# A nanobody against a bacterial pleckstrin homology domain

The binder covers a surface where a β-strand runs beside a helix, on a bacterial pleckstrin homology domain-containing protein from Bacillaceae. The strand offers acidic side chains and exposed backbone, while the helix mixes leucines with polar and charged residues.

Target sequence: MKTILFEENQLVITLSGFELVLGLKHKIEVPYREIKDVSIEDVHQFLWKIYGTHVGASKYGYFKKDGVNYFMATSTHNGNLVLTLNNHKYDKIILEVDHVEDVLQQIQNKLRTHI

Starting nanobody (VHH): EVQLVESGGGLVQPGGSLRLSCAASGFYIRYTWMSWVRQAPGKGLEWIGRIAIDGSTNYNPSLKSLVTISRDNSKNTLYLQMNSLRAEDTATYYCARLDVRSVDYPLNAAIWGQGTTVTVSS

Backbone model:
Amino acid sequence: MKTILFEENQLVITLSGFELVLGLKHKIEVPYREIKDVSIEDVHQFLWKIYGTHVGASKYGYFKKDGVNYFMATSTHNGNLVLTLNNHKYDKIILEVDHVEDVLQQIQNKLRTHI
Amino acid sequence: EVQLVESGGGLVQPGGSLRLSCAASGFYIRYTWMSWVRQAPGKGLEWIGRIAIDGSTNYNPSLKSLVTISRDNSKNTLYLQMNSLRAEDTATYYCARLDVRSVDYPLNAAIWGQGTTVTVSS
Repeated sequence: MKTILFEENQLVITLSGFELVLGLKHKIEVPYREIKDVSIEDVHQFLWKIYGTHVGASKYGYFKKDGVNYFMATSTHNGNLVLTLNNHKYDKIILEVDHVEDVLQQIQNKLRTHI
Repeated sequence: EVQLVESGGGLVQPGGSLRLSCAASGFYIRYTWMSWVRQAPGKGLEWIGRIAIDGSTNYNPSLKSLVTISRDNSKNTLYLQMNSLRAEDTATYYCARLDVRSVDYPLNAAIWGQGTTVTVSS
């Protein structure tokens, strides 16, 4: 299960249950000012697993391609939340989340009100 | 994988109308700001307008009466309707995806199509 918490100056992504086990990561903190873009995308490209789990379409953990660092927590290729970041450990964070449209809108609202 | 492809350009007579299309793949235009920009031969980029996530539009005041931006979210396609075309509307027309930080600066978009050329000649 993934939880996205909206704190004053950052969002916090928490993985729990089997996704924590598969991704080998409990929590990721992302300051709003480090978020360059947010979108919903279909992610089909091949990524190199550095650590975590990659089975079929499911990717959990740290992945890399062409110098770009990805944190992945997805079970499908389509309709994933994509965060593009500056000055963060990850260049992109790609998540399958429930109610992705509502989550996207909340992030967009935070970004437009935060410098 | 994220891609924009414009189409519908060509030769049109002055006073004519033309509808341009921009097919998006790899992402969903429903959840992004989209923009149209043009570049006349030998000139700089000129912003035409944008469509917001909620479907509302905003236009360059000098072009507002001549253009209409719309989209079909089910086809993931952006449109530019142009009417009463003039020779000065001859240009390459681009669609672009705006990010949250470039909505107010649409010429700074990170993702652009290849463009489609419109020629208005008498």

Numbering is sequential along each chain and follows no antibody scheme. Structures and outcomes alike are computed, so every change in binding is a prediction rather than a measurement.

In the binder's CDR1 loop, G26 and Y28 initially form backbone hydrogen bonds with target D42 and I40, respectively, and Y31 lies against target I40, E101 and L104. In CDR3, R97 pairs with target D37 and E41, V100 rests on the helix, and R101 reaches the target backbone. Each candidate is built from, and compared with, the best design so far, called the baseline.

## 1. R101M

R101M, in CDR3, ranks worse. The arginine donates hydrogen bonds to the backbone of target Y32 and I35, which a methionine side chain cannot do. Their loss is a likely cause, although the candidate cannot be placed reliably on the target.

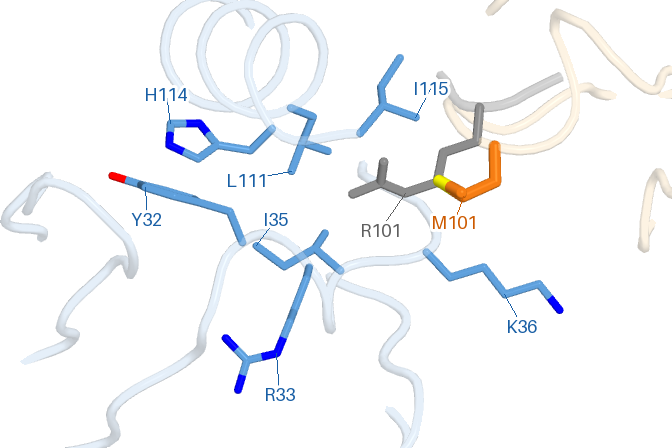
R101M near target Y32, I35 and K36, with the old side chain gray, the new one orange and target residues blue. These views use one predicted model apiece and draw its polar contacts as dashes; the text counts only contacts that most of the models share.

## 2. N58D

With N58D, in CDR2, the ranking is about the same. Neither the amide nor the acid keeps a contact with the target, so the added charge has no evident partner. The baseline stands.

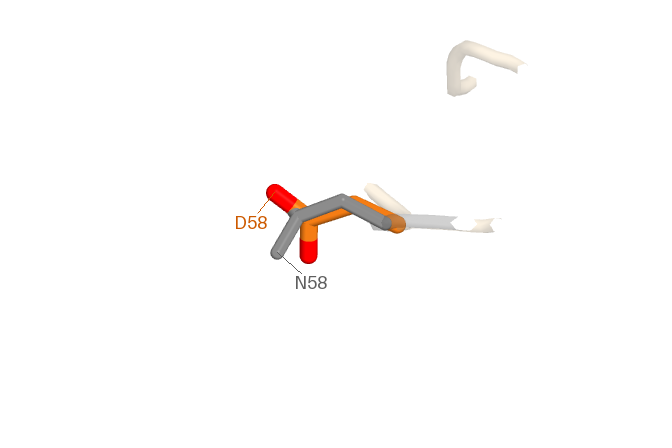
N58D, with no target residue close enough to be drawn.

## 3. F27Y

The CDR1 replacement F27Y ranks about level with the baseline. Phenylalanine grazes target I40 and E41, whereas tyrosine settles against E41. The closer contact brings no clear predicted benefit, and F27 stays.

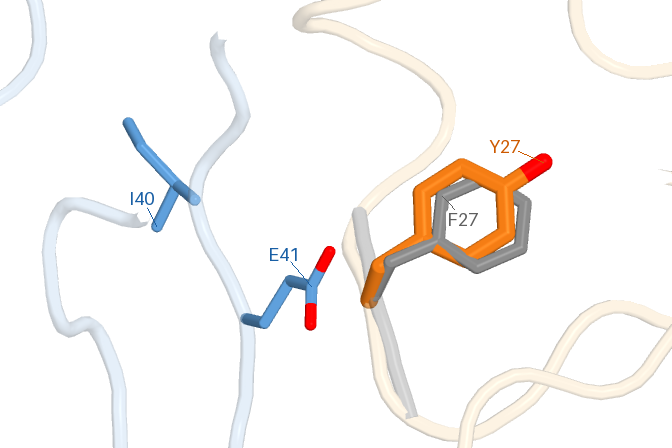
F27Y beside target I40 and E41.

## 4. R30H

R30H, also in CDR1, gives a poorer predicted binder and is dropped. Histidine is shorter than arginine and mostly uncharged. However, R30 has no persistent target partner in this baseline and the candidate's pose is uncertain, so the contacts do not explain the result.

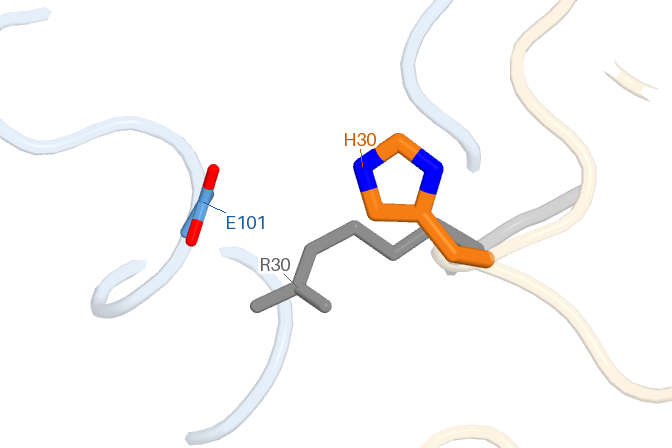
R30H near target E101.

## 5. G26K

G26K, at the start of CDR1, ranks better and becomes the baseline. Both residues make the same backbone hydrogen bond with target D42, and lysine adds no lasting contact. It may help by restricting a backbone that glycine leaves flexible, or by bringing positive charge near the acidic strand.

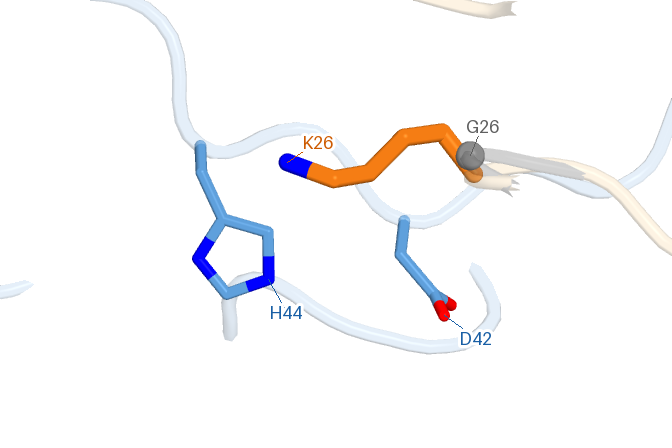
G26K beside target D42 and H44.

## 6. Y28H, Y31H and R97S

Together, Y28H, Y31H and R97S rank far worse. In the baseline, both tyrosines lie against target I40, with Y28 hydrogen-bonding to target D42 and Y31 to target E101. Binder R97 forms salt bridges with target D37 and E41. Histidines offer less surface and reach, and serine has no charge. No dependable pose emerges, and the loss cannot be assigned to one replacement.

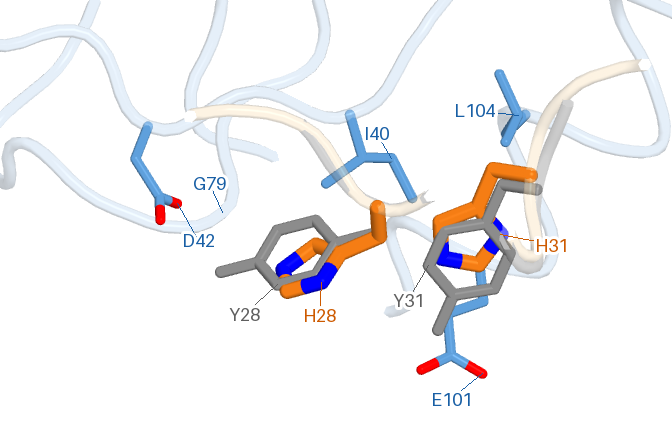
Y31H and Y28H, laid onto the earlier design's pose, near target I40, D42, E101 and L104.

## 7. F27L, R97S and D99W

The candidate carrying F27L, R97S and D99W is a far poorer predicted binder. Binder F27 only brushes the strand, but R97 and D99 both meet target D37. Serine gives up the arginine's salt bridges, and a bulky tryptophan may crowd the same spot. Both explanations are tentative, since the new complex is not reliably modelled.

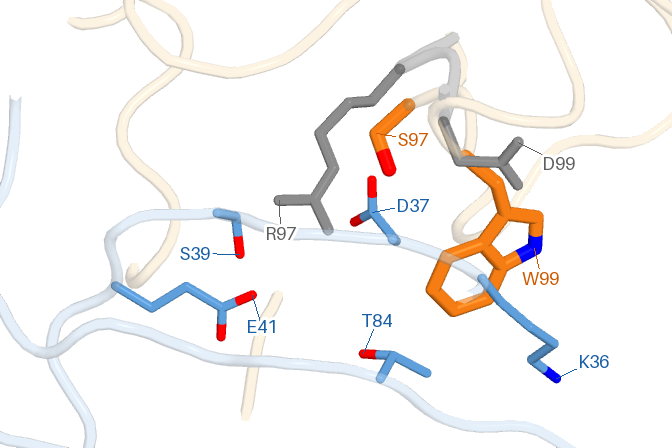
D99W and R97S near target K36, D37 and E41.

## 8. F27L, Y28R, Y31G and R101L

Combining F27L, Y28R, Y31G and R101L ranks worse. CDR1 loses the aromatic rings around target I40, and leucine cannot reproduce the hydrogen bonds from binder R101 to the backbone of target Y32 and I35. Any of these losses could matter, and the candidate's position on the target is unresolved.

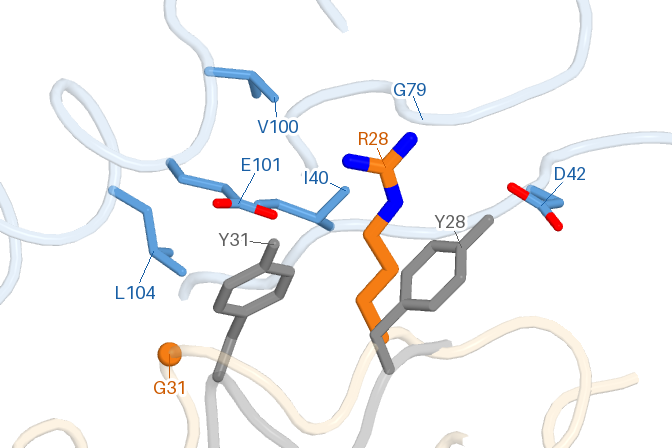
Y28R and Y31G near target I40, D42, E101 and L104.

## 9. R97K

R97K, at the base of CDR3, leaves the ranking essentially unchanged and is not adopted. Lysine keeps the salt bridge to target D37 but loses the one to E41, while binder R101 gains a hydrogen bond to the backbone of target H114. A positive charge near target D37 may be enough here, without arginine's broader head group.

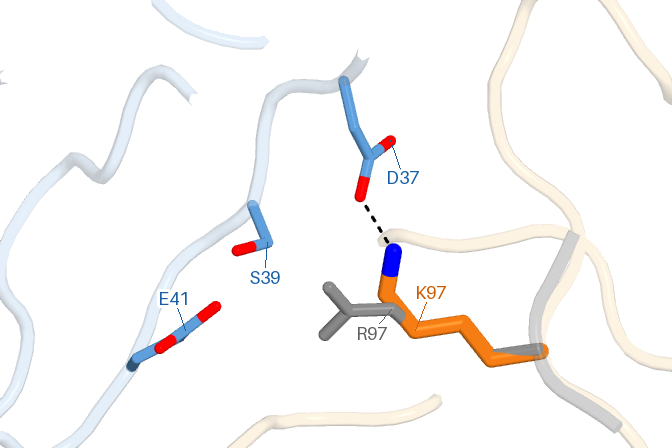
R97K beside target D37, S39 and E41.

## 10. K26G, R30S, V103A and L107F

K26G, R30S, V103A and L107F together rank far worse, with no trustworthy pose. Glycine reverses the earlier gain, and serine removes a salt bridge that binder R30 makes with target E101 in this baseline. In CDR3, V103 only skims target R112 and L107 has no regular partner. The CDR1 replacements are therefore plausible causes, though neither is isolated here.

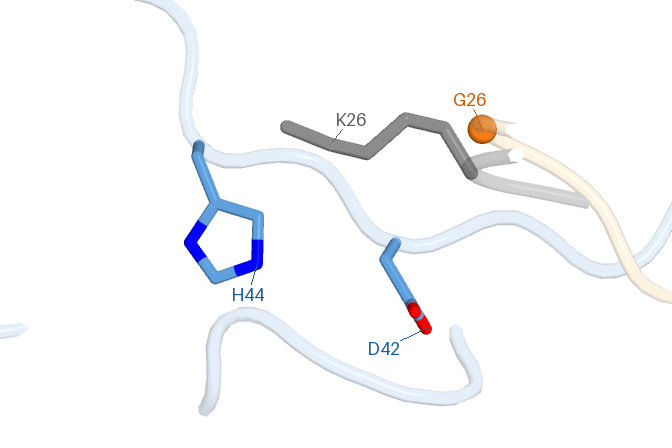
K26G beside target D42 and H44.

## 11. K26Q

K26Q is about as good a predicted binder as the baseline, which keeps its lysine. The backbone hydrogen bond to target D42 persists. Because neutral glutamine serves equally well, the advantage over glycine probably owes more to backbone restraint than to charge.

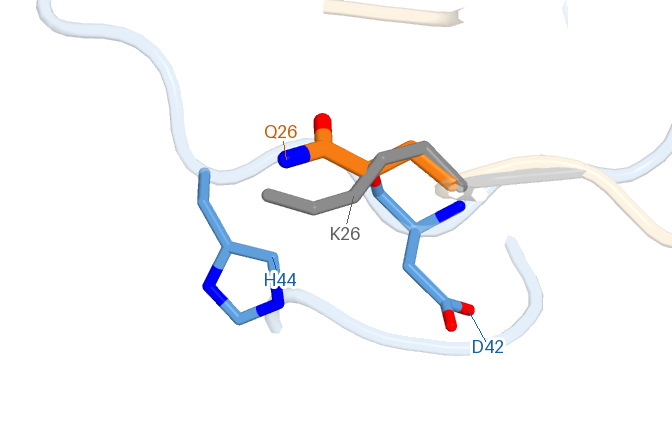
K26Q beside target D42 and H44.

## 12. K26Y, Y28N, V100E and D104Q

With K26Y, Y28N, V100E and D104Q, the candidate ranks far worse. Asparagine lacks the ring that binder Y28 lays on target I40 and D42. Glutamate puts a charge where binder V100 fits against target Q108, L111 and R112, and burying it could be costly. Binder K26 bonds through its backbone and D104 is peripheral, but without a credible pose the contributions remain uncertain.

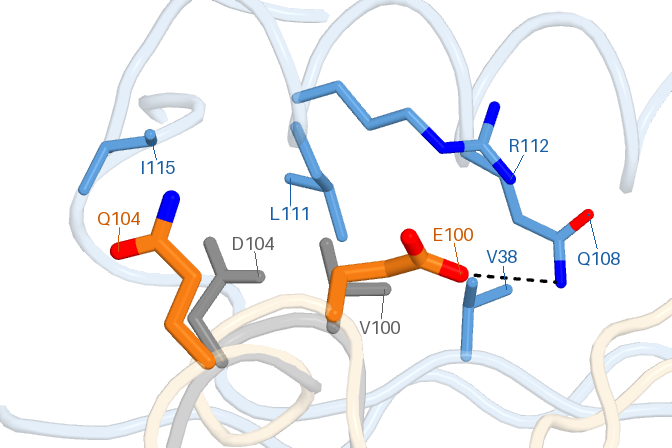
V100E and D104Q near target Q108, L111 and R112.

## 13. D99N

D99N, in CDR3, yields a better predicted binder and joins K26 in the baseline. Aspartate and asparagine both sit against target D37, so the likely benefit is relief of repulsion between acids with little change in shape. Elsewhere, binder W33 comes into contact with target Q108.

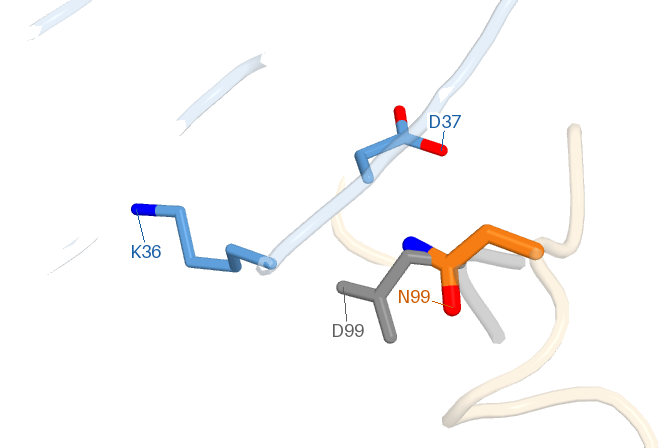
D99N beside target K36 and D37.

## 14. T32S, I53V, R97K and N108D

The set T32S, I53V, R97K and N108D ranks better, and all are carried forward. Binder positions 32 and 108 have no stable target contact before or after, and position 53 stays at the fringe of target Q108. K97 again keeps only the salt bridge to target D37.

The new contacts arise elsewhere: binder W33 meets target R112, N99 meets target K36, and V100 gains a backbone hydrogen bond to target D37. The loops may be settling differently, but no single replacement can be credited.

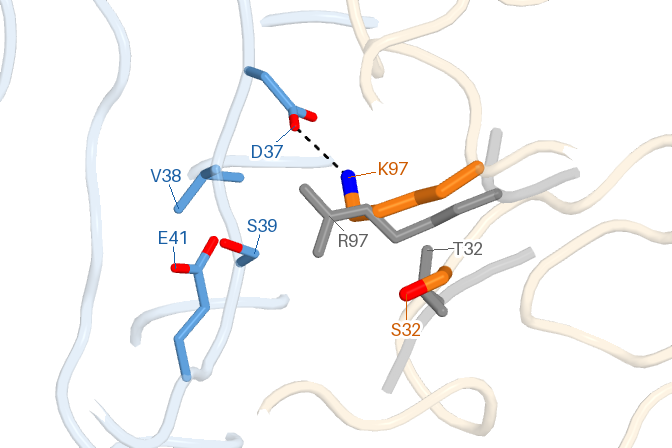
R97K and T32S, with target D37, V38, S39 and E41.

## 15. K26F, A52E and Y105D

K26F, A52E and Y105D make a better predicted binder, which becomes the baseline. Like the lysine before it, F26 bonds to the backbone of target D42 and lies against target H44, where an aromatic ring may fit better. The new acids in CDR2 and CDR3, like their predecessors, have no consistent target partner. The contacts do not reveal which replacement helps.

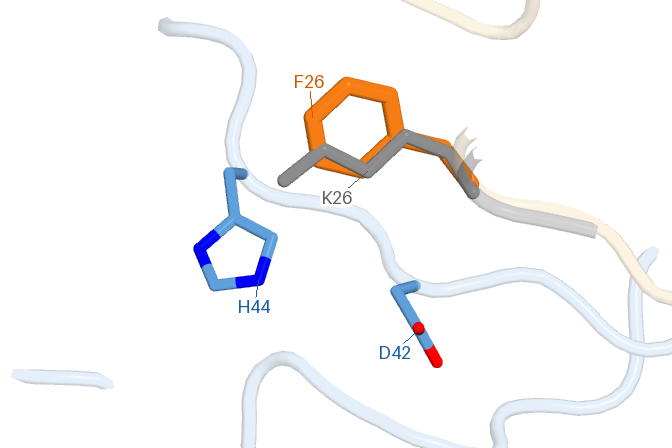
K26F beside target D42 and H44.

## 16. W33T

W33T, in CDR1, ranks far worse and is discarded. Tryptophan spans target Q108 and R112, whereas the small threonine scarcely reaches R112. Binder V100 also loses its packing and backbone hydrogen bond with target R112, and binder R101 parts from target R33. The indole thus appears both to cover the helix and to support CDR3.

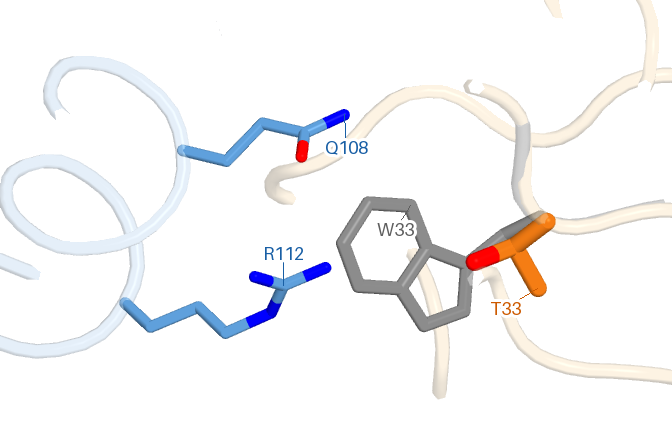
W33T beside target Q108 and R112.

## 17. Y31W, V100H, V103K and A110P

Introducing Y31W, V100H, V103K and A110P gives a far poorer predicted binder. W31 keeps the tyrosine's packing and adds target Q105, but loses the hydrogen bond to target E101. H100 retains target D37 and L111 while losing Q108 and R112. K103 leaves target R112, perhaps through charge repulsion, and P110 loses a marginal contact with target D37.

Binder W33 also separates from target R112. Gains at binder Y28 and R101 apparently fail to offset this retreat from the helix.

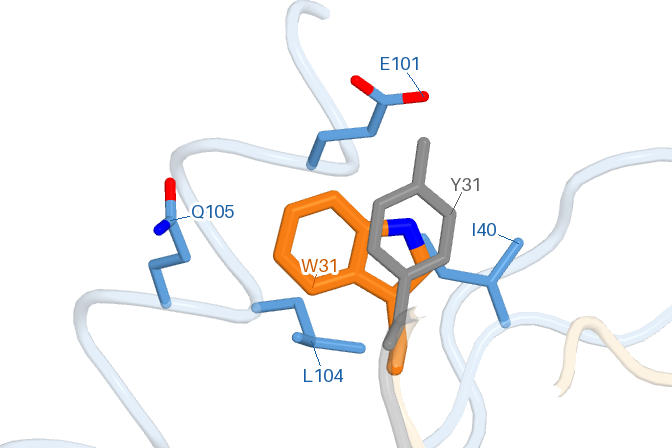
Y31W among target I40, E101, L104 and Q105.

## 18. F26G, S32T and V53I

Restoring starting residues with F26G, S32T and V53I ranks worse, so the baseline holds. Glycine keeps the backbone bond to target D42 but loses the contact with H44, and binder R101 loses its bond to target H114. Contacts at binder positions 32 and 53 are unchanged. The result agrees with glycine's disadvantage in candidate 5, without isolating it.

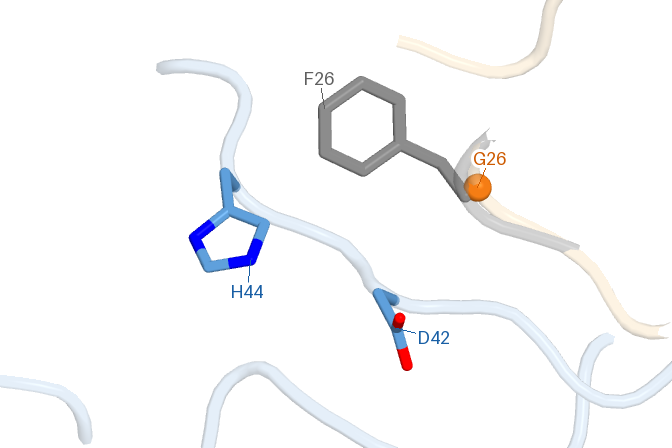
F26G beside target D42 and H44.

## The resulting design

Candidate 15 is the best overall, a far better predicted binder than the start, with a confidently modelled interface. It carries G26F, T32S, A52E, I53V, R97K, D99N, Y105D and N108D.

Final sequence: EVQLVESGGGLVQPGGSLRLSCAASFFYIRYSWMSWVRQAPGKGLEWIGRIEVDGSTNYNPSLKSLVTISRDNSKNTLYLQMNSLRAEDTATYYCAKLNVRSVDDPLDAAIWGQGTTVTVSS

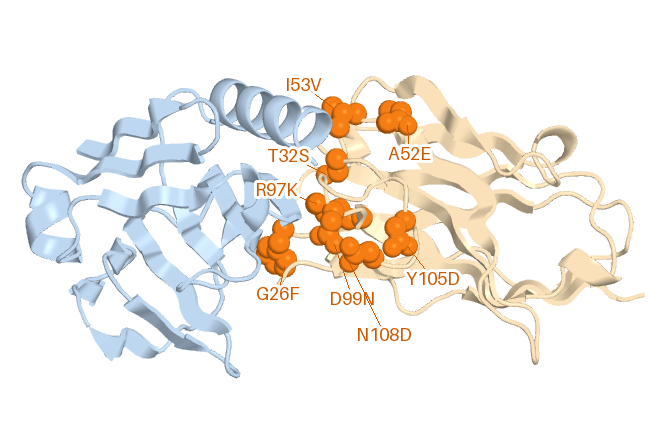
The final complex, with the target pale blue, the binder pale orange and side chains that differ from the start as orange spheres.

## What this target wants from a binder

Along the acidic strand, the predictions favor a positive side chain at binder position 97 and a neutral amide at 99, both facing target D37. Binder position 26 bonds to target D42 through its backbone and fares better with lysine, glutamine or, in combination, phenylalanine than with glycine. Tyrosines at binder 28 and 31 combine packing around target I40 with hydrogen bonds to nearby acids, although their importance is inferred only from combined replacements.

On the helix, the predictions favor tryptophan at binder 33 and, less certainly, compact nonpolar residues at 100 and 103, gathered around target R112. Arginine at binder 101 supplies the reach and hydrogen-bond donors to engage exposed target backbone, and arginine is preferred to histidine at binder 30.

The predictions argue against an acid facing target D37, glycine at binder 26, and the loss of binder W33 or R101. More tentatively, they disfavor removing the positive charge at binder 97 or placing charged or bulky polar groups where its valines meet the helix.